Interviewer: The target is nitrogen regulatory protein P-II from Alphaproteobacteria: MITTFRRQKIEILVDAPLVRRVAAAAAGVGIVHYTLVPTLGGVGARGAWSDDQVTGAEAKVLFVAVTGEEKAEALATALAPLLDSHGLMLMIGPVEVVRGEKF

The starting binder is a nanobody, numbered sequentially along its chain: QVQLQESGGGLVQPGGSLRLSCAASGSISSINIMGWYRQVPGKERELVATILSDGRTNFADSARGRFTISRGNAKNTVYLQMNNLKPEDTAVYYCWSLSLGPNFAETWGQGTQVTVSS

Predicted starting complex, target first:
């Protein structure tokens, strides 16, 4: 039987030019380990996007981190005013991890 | 826009202490996070410590236990107290701020040199 630990997974879909600023906000609240996942494209409330180089369309990146509840809350609170103004999609949910000391 | 002015760097012996100061001016009401990064030549800037507007602090592992960060009475000044300094703490220290208002932007100071050497 594998022992797991409860943490919070944060996923932020953001325009590629703003990724650094999302990472800076995360670092500011103590979230320093994350993964950036390029996206092929999608459709959101504000329309479609694509990483198709032919169109030159603005690409989006998914910022992914797993952290404790306090830091996840701090980041969500900090970014909440920017969700509409900067087109961020912020998702937070519980997750079980195997190596709890790493998160 | 926000402007940051550092002070307090210098030369110190191993085991010594320094206190860095950073004063923010300009459109400071939108600043949510302030802190310090440092950079050794040839390496990327690394976070040292941050303080949020609600007083929460965070530290890099290399700084935890030796450094403290605090905000001045006027909330637009941040201090980094560095104790038990080691040669590997030698770097240019940059004040940093993040505005989370309509101008979602980072601001950097000019940097102040800290040198730890016998």
């Amino acid at each position: 039987m594998i022992t797991t630990f409860r943490r919070q997974k944060i996923e932020i879909l953001v325009d590629a030019p703003l990724v650094r600023r999302v990472a800076a906000a995360a670092a500011g609240v103590g979230i320093v380990h994350y993964t950036l996942v390029p996206t092929l494209g999608g459709v959101g409330a504000r329309g479609a996007w694509s990483d198709d180089q032919v169109t030159g369309a603005e690409a989006k990146v998914l910022f992914v981190a797993v952290t404790g509840e306090e830091k996840a809350e701090a980041l969500a609170t900090a970014l909440a005013p920017l969700l509409d103004s900067h087109g961020l999609m912020l998702m937070i949910g519980p997750v079980e991890v195997v190596r709890g000391e790493k998160f | 826009q926000v402007q940051l002015q550092e002070s307090g760097g210098g030369l110190v012996q191993p085991g010594g202490s320094l206190r860095l100061s950073c004063a923010a001016s300009g459109s400071i009401s939108s600043i949510n996070i302030m802190g310090w990064y440092r950079q050794v030549p040839g390496k990327e800037r690394e976070l040292v410590a941050t303080i949020l507007s609600d007083g929460r602090t965070n530290f890099a592992d290399s700084a935890r236990g030796r450094f403290t960060i605090s905000r001045g009475n006027a909330k637009n000044t941040v201090y980094l107290q560095m104790n038990n300094l080691k040669p590997e703490d030698t770097a240019v220290y940059y004040c940093w701020s993040l505005s989370l208002g309509p101008n979602f932007a980072e601001t950097w100071g000019q940097g102040t040199q800290v040198t730890v050497s016998s």

Where do they meet?

Designer: Mostly on the target's helices, where small residues such as A24, A25, G28, A74 and A78 lie among the greasy V29 and L82 and the charged R20, R21 and E73. The nanobody approaches with all three CDR loops. The structures here are models, so every effect on binding is a prediction.

Interviewer: Take R56Y+W96L+L98V+G101K, in the binder's CDR2 and CDR3. How does it compare with the start?

Designer: It is expected to be a much weaker binder, with no reliable placement on the target. Originally R56 forms a salt bridge with target E73, while W96 and L98 cover A24 and A25. Removing that charge pair and shrinking two hydrophobic side chains could both hurt, but the four substitutions can't be separated.

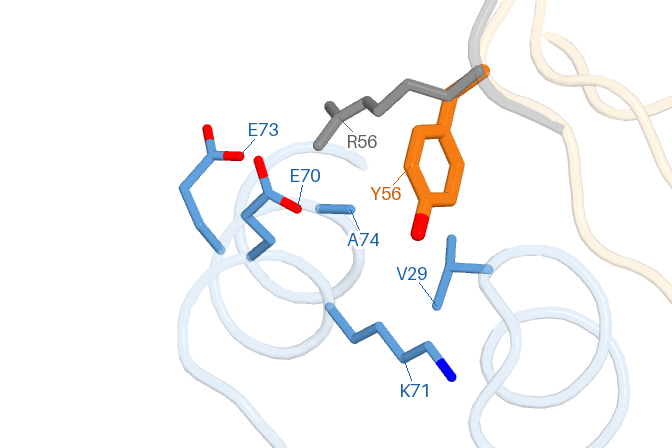
R56Y laid onto the earlier pose near target E73 and A74, with the old side chain gray, the new one orange and target residues blue. Throughout, dashed lines are the polar contacts of just the one model drawn; the description keeps to bonds found in a majority of the models.

Interviewer: What about T50V+N58D, both in CDR2?

Designer: That pair is computed to be strongly unfavorable, and the pose becomes uncertain. Binder T50 hydrogen-bonds to the backbone of target G28, and N58 rests against V29 and G30. Valine lacks threonine's hydroxyl, and aspartate brings charge to a nonpolar spot. Either might be responsible.

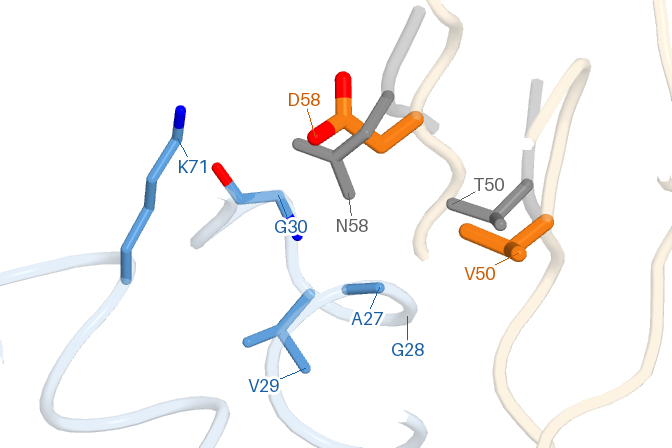
T50V+N58D beside target G28, V29 and G30.

Interviewer: And E106G alone, in CDR3?

Designer: A far weaker binder is expected, again without a dependable pose. E106 pairs with target R20 and lies against A24. Glycine can do neither and also loosens the backbone, so I infer that this glutamate helps hold CDR3 in place.

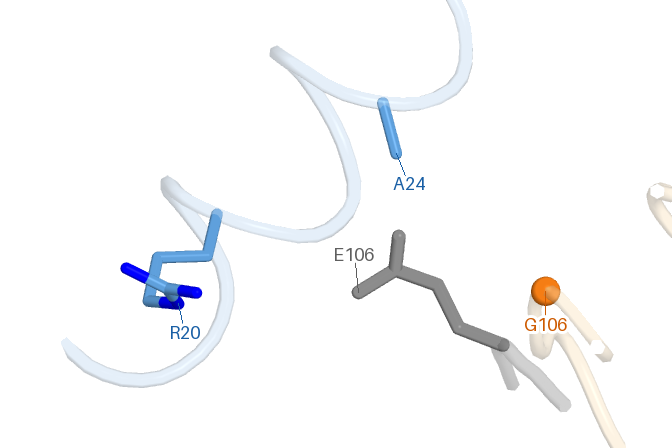
E106G near target R20 and A24.

Interviewer: Nearby in that loop, what does F104I do?

Designer: It is computed to be favorable, and becomes the incumbent, the design to beat. Isoleucine keeps phenylalanine's contacts with target R21, L82 and H86, though it gives up V22 and a backbone hydrogen bond to R21. Elsewhere, binder I33 gains A25, L52 gains A74 and R56 settles against E73, while E106 leaves A24. The smaller hydrophobic side chain may let the other loops seat better.

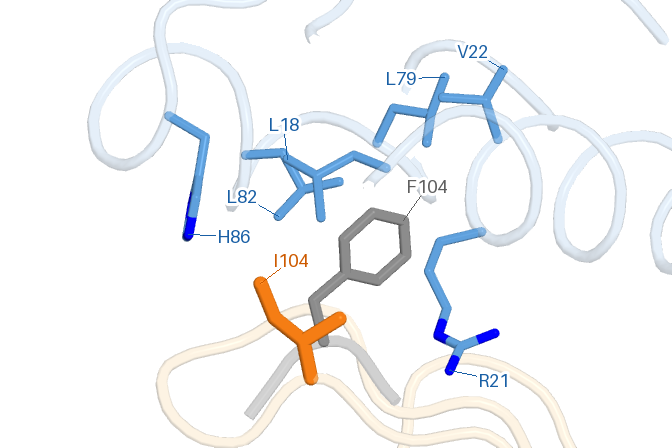
F104I among target R21, V22, L82 and H86.

Interviewer: On that incumbent, how does N32L+M34I+N58I+N103G fare?

Designer: This design is expected to be a stronger binder, so all four carry forward. In CDR1, L32 rests on target P81, which asparagine only grazed, while position 34 stays out of contact. I58 extends from V29 to E70 and A74. G103 just brushes L18 and H86, and neighboring P102 gains a backbone hydrogen bond to H86. Some packing is lost, including W96 on A24. Better hydrophobic coverage is a plausible cause, though no single substitution can take the credit.

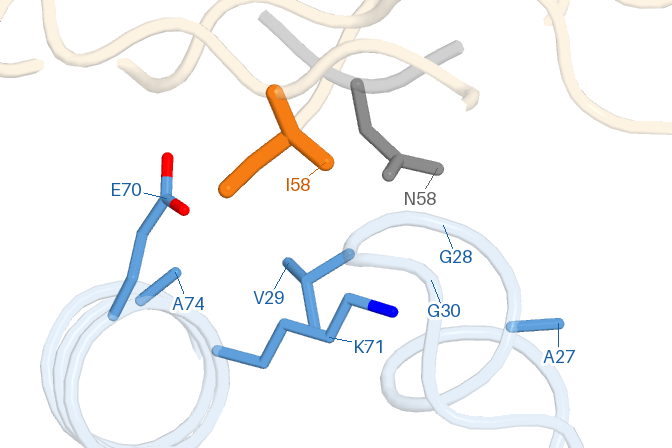
N58I with target V29, E70 and A74.

Interviewer: What happens with L52G+I58S in CDR2?

Designer: The result is computed to be highly unfavorable, and no convincing pose emerges. Binder L52 covers target A74 and T77, and I58 covers V29, E70 and A74. Glycine and serine are probably too small to fill the space over that shallow surface.

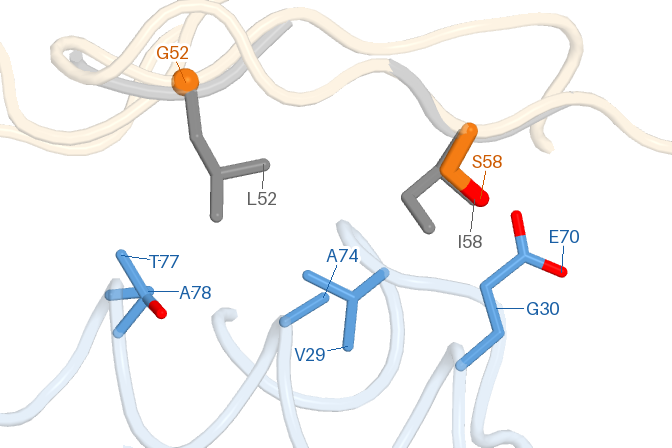
L52G+I58S laid onto the earlier pose by target V29, E70, A74 and T77.

Interviewer: How about T50D?

Designer: Expect a much weaker binder, whose position on the target is unresolved. Threonine's hydroxyl can donate a hydrogen bond to the backbone of target G28. Aspartate ordinarily only accepts such bonds, and its charge would be costly to bury there.

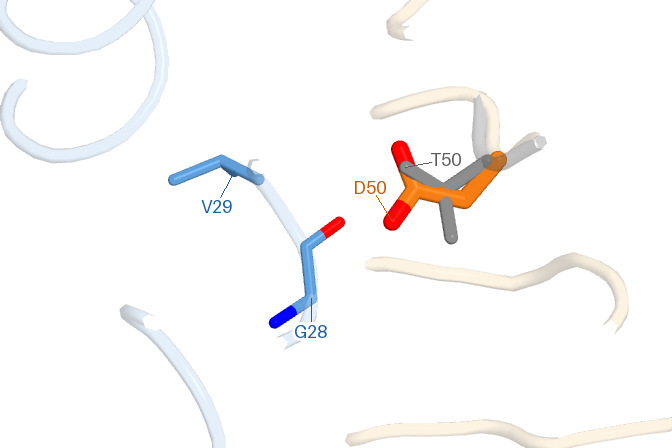
T50D laid onto the earlier pose beside target G28 and V29.

Interviewer: Staying in CDR2, what does R56T give?

Designer: It is computed to be roughly neutral, and the incumbent stays. Arginine lies along target E73 and A74 and hydrogen-bonds to the E73 backbone. Threonine makes no lasting contact, and binder I58 loses E70 too. Those interactions apparently contribute little overall in this design.

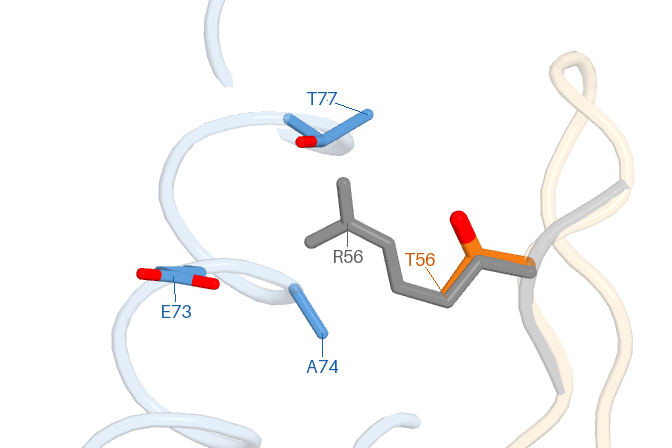
R56T near target E73, A74 and T77.

Interviewer: And L98I, in CDR3?

Designer: Predicted binding is about the same, so it isn't kept. Isoleucine touches target A24 as well as leucine's A25, while binder T50 adds packing on G28 and L52 on A78. Two similarly sized hydrophobic residues seem to serve equally well here, despite the extra contacts.

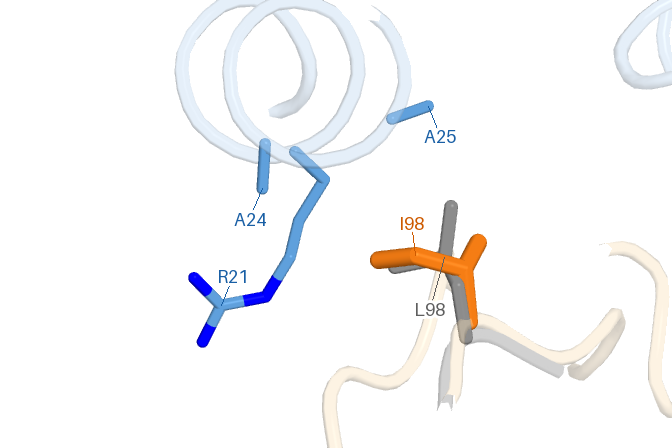
L98I against target A24 and A25.

Interviewer: What comes of L100A+A105E, in the same loop?

Designer: Together they are computed to be favorable, and this becomes the incumbent. Alanine gives up most of leucine's contact with target L82, and position 105 has no persistent contact before or after. However, binder I104 now reaches L18 and E106 returns to A24, while I58 loses E70. CDR3 may be settling differently, but contacts at the substituted positions don't explain the gain.

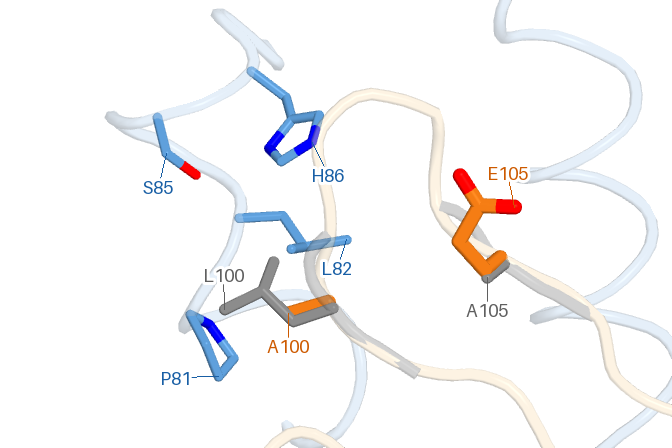
L100A+A105E with target P81, L82 and H86.

Interviewer: How does L32Y+L98P, spanning CDR1 and CDR3, compare?

Designer: It is expected to be a considerably weaker binder. Y32 shifts from target P81 and L82 to A80 and P81, and P98 touches both A24 and A25. Yet binder I33 trades A25 for G28, and G101 and P102 both lose their backbone hydrogen bonds to H86. Proline's rigidity or tyrosine's bulk may displace the CDR3 tip.

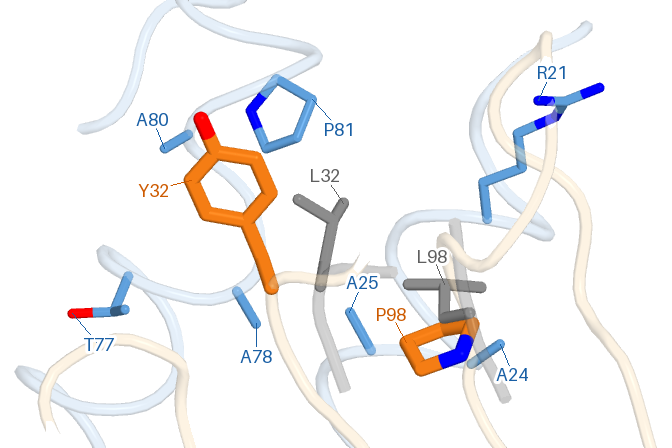
L32Y+L98P near target A24, A25, A80 and P81.

Interviewer: What if position 100 shrinks further, with A100G?

Designer: The computed effect is essentially nil, and alanine stays. It only skims target L82, and glycine skims L82 and H86, while binder L52 picks up A78. The methyl group seems to matter little.

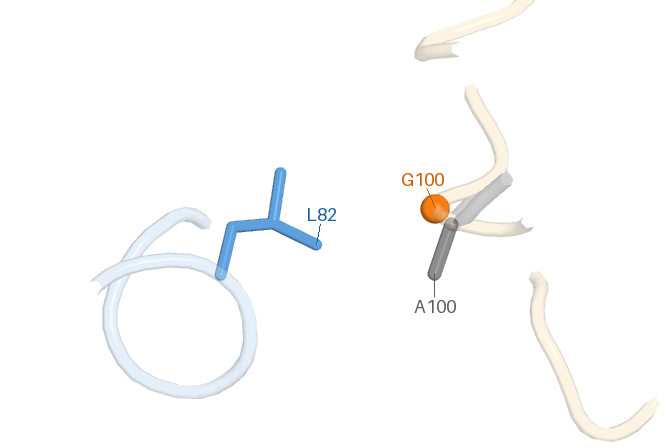
A100G beside target L82.

Interviewer: What about I33V+A100L+G101F+G103E, in CDR1 and CDR3?

Designer: That combination is computed to be very unfavorable. Where I33 sits on target A25 and A78, valine only brushes G28 and A78. L100 regains L82 and E103 hydrogen-bonds to H86, but F101 and P102 make neither of the earlier backbone bonds to H86, and I104 loses L18. Replacing two glycines may distort the turn, although the shorter side chain at 33 could also be to blame.

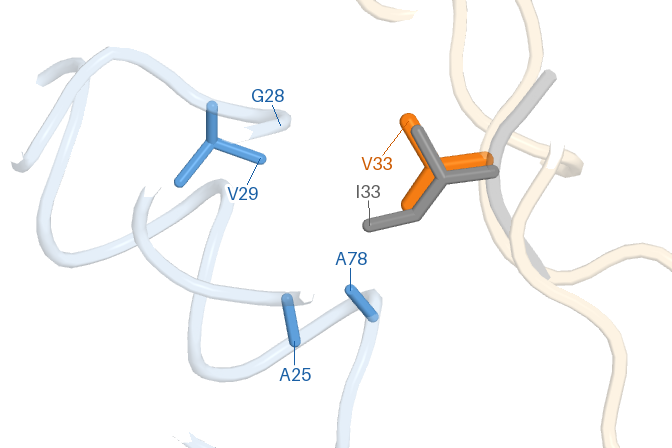
I33V near target A25, G28 and A78.

Interviewer: Back in CDR2, how does T50Q do?

Designer: A substantially weaker binder is expected. Glutamine is neutral and can donate hydrogen bonds, yet it hardly meets target G28, and threonine's bond to that backbone is gone. Together with T50D, this suggests the position needs a short donor with the right reach.

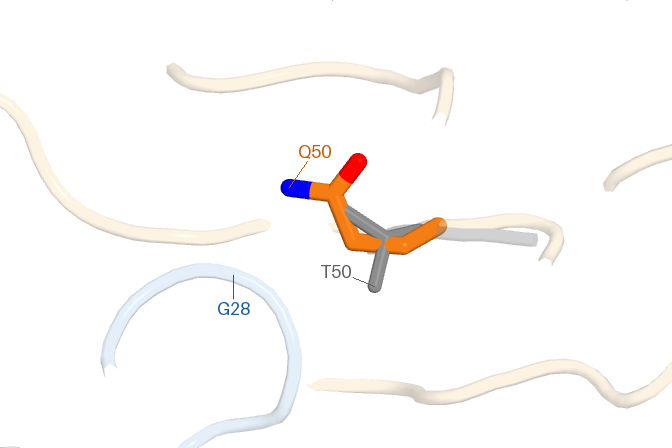
T50Q beside target G28.

Interviewer: And T50G+I58V+G103Y+I104Y, across CDR2 and CDR3?

Designer: It is computed to be sharply unfavorable. G50 loses target G28, and V58 keeps V29 but not A74. Both tyrosines make backbone hydrogen bonds to R21, and Y104 also bonds to the backbone of A78 and L79, but it leaves L18 and H86. Binder E106 loses its salt bridge, which in the incumbent is with R21, and G101 loses its bond to H86. The new hydrogen bonds apparently don't compensate, though the cause can't be assigned to one substitution.

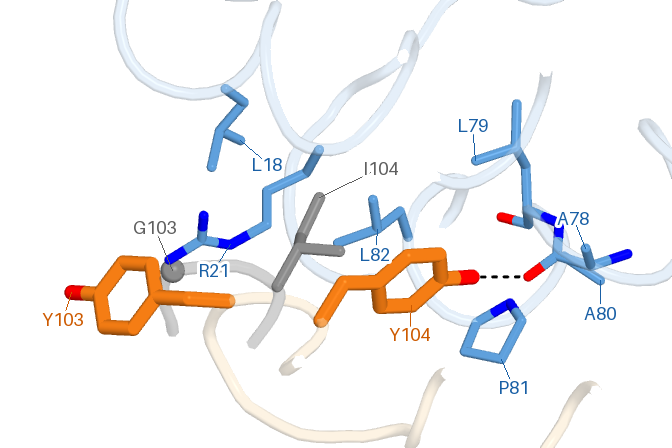
G103Y+I104Y among target L18, R21, A78, L79 and L82.

Interviewer: What does D54N do in CDR2?

Designer: It is expected to be an equally good binder, so the incumbent stands. Aspartate and asparagine both make only glancing contact with target T77, and the charge seems unimportant at this edge.

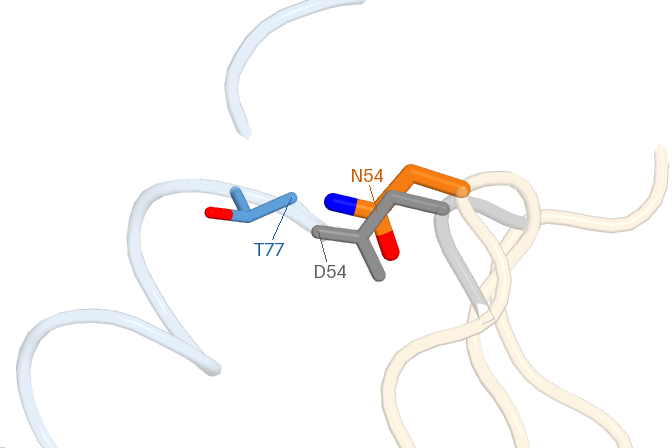
D54N near target T77.

Interviewer: How about L32T+R56H+I104D+E106Y, which involves all three loops?

Designer: This one is expected to be a far weaker binder. T32 keeps target P81 but swaps L82 for A78, and H56 merely grazes E70. D104 gives up isoleucine's hold on L18, L82 and H86, and scarcely reaches R21 despite its opposite charge. Y106 cannot form the R21 salt bridge. Given the single substitutions at 104 and 106, I suspect those two most, but this design doesn't isolate them.

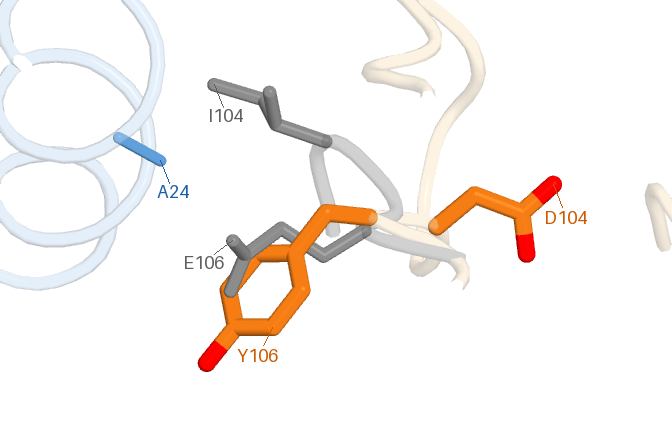
I104D+E106Y near target A24, with the old binder laid onto the new pose.

Interviewer: Which design comes out best overall?

Designer: The one carrying N32L+M34I+N58I+L100A+N103G+F104I+A105E. It is expected to be a much stronger binder than the start, and its interface is modeled with confidence: QVQLQESGGGLVQPGGSLRLSCAASGSISSILIIGWYRQVPGKERELVATILSDGRTIFADSARGRFTISRGNAKNTVYLQMNNLKPEDTAVYYCWSLSAGPGIEETWGQGTQVTVSS

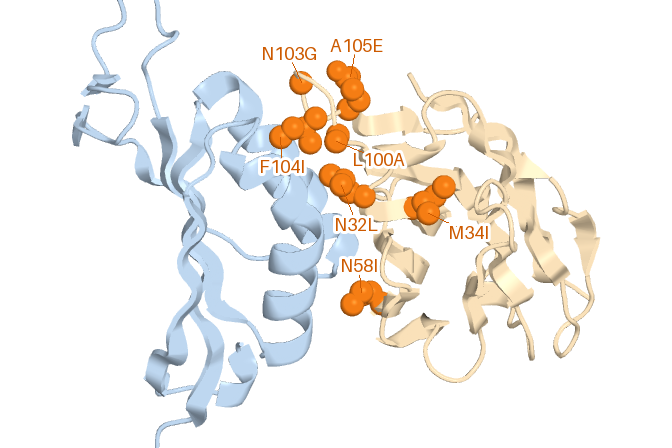
The final complex, with the target pale blue, the binder pale orange and side chains that differ from the start as orange spheres.

Interviewer: So what does this target want from a binder?

Designer: The predictions favor aliphatic side chains over its shallow helical surface. Binder I104 fits among target L18, R21, L82 and H86, and does better than phenylalanine. Leucine or isoleucine at 98 covers A25. L32 on P81 and L82, I33 on A25 and A78, L52 on A74 and T77, and I58 on V29 and A74 complete the patch, though their support comes from combined substitutions.

They also favor a few precise polar contacts: threonine at 50 for the backbone of target G28, glutamate at 106 for R20 or R21, and a glycine-rich CDR3 tip whose backbone reaches H86. Positions 54 and 56 tolerate the neutral replacements tried, and alanine or glycine suffices at 100.

The predictions argue against charge or extra length at 50, stripping the side chain from 106, and cutting back 52 and 58 together. More tentatively, they disfavor charge at 104 and bulky residues at 101 and 103. Added contacts alone are a poor guide when the existing ones shift to make room.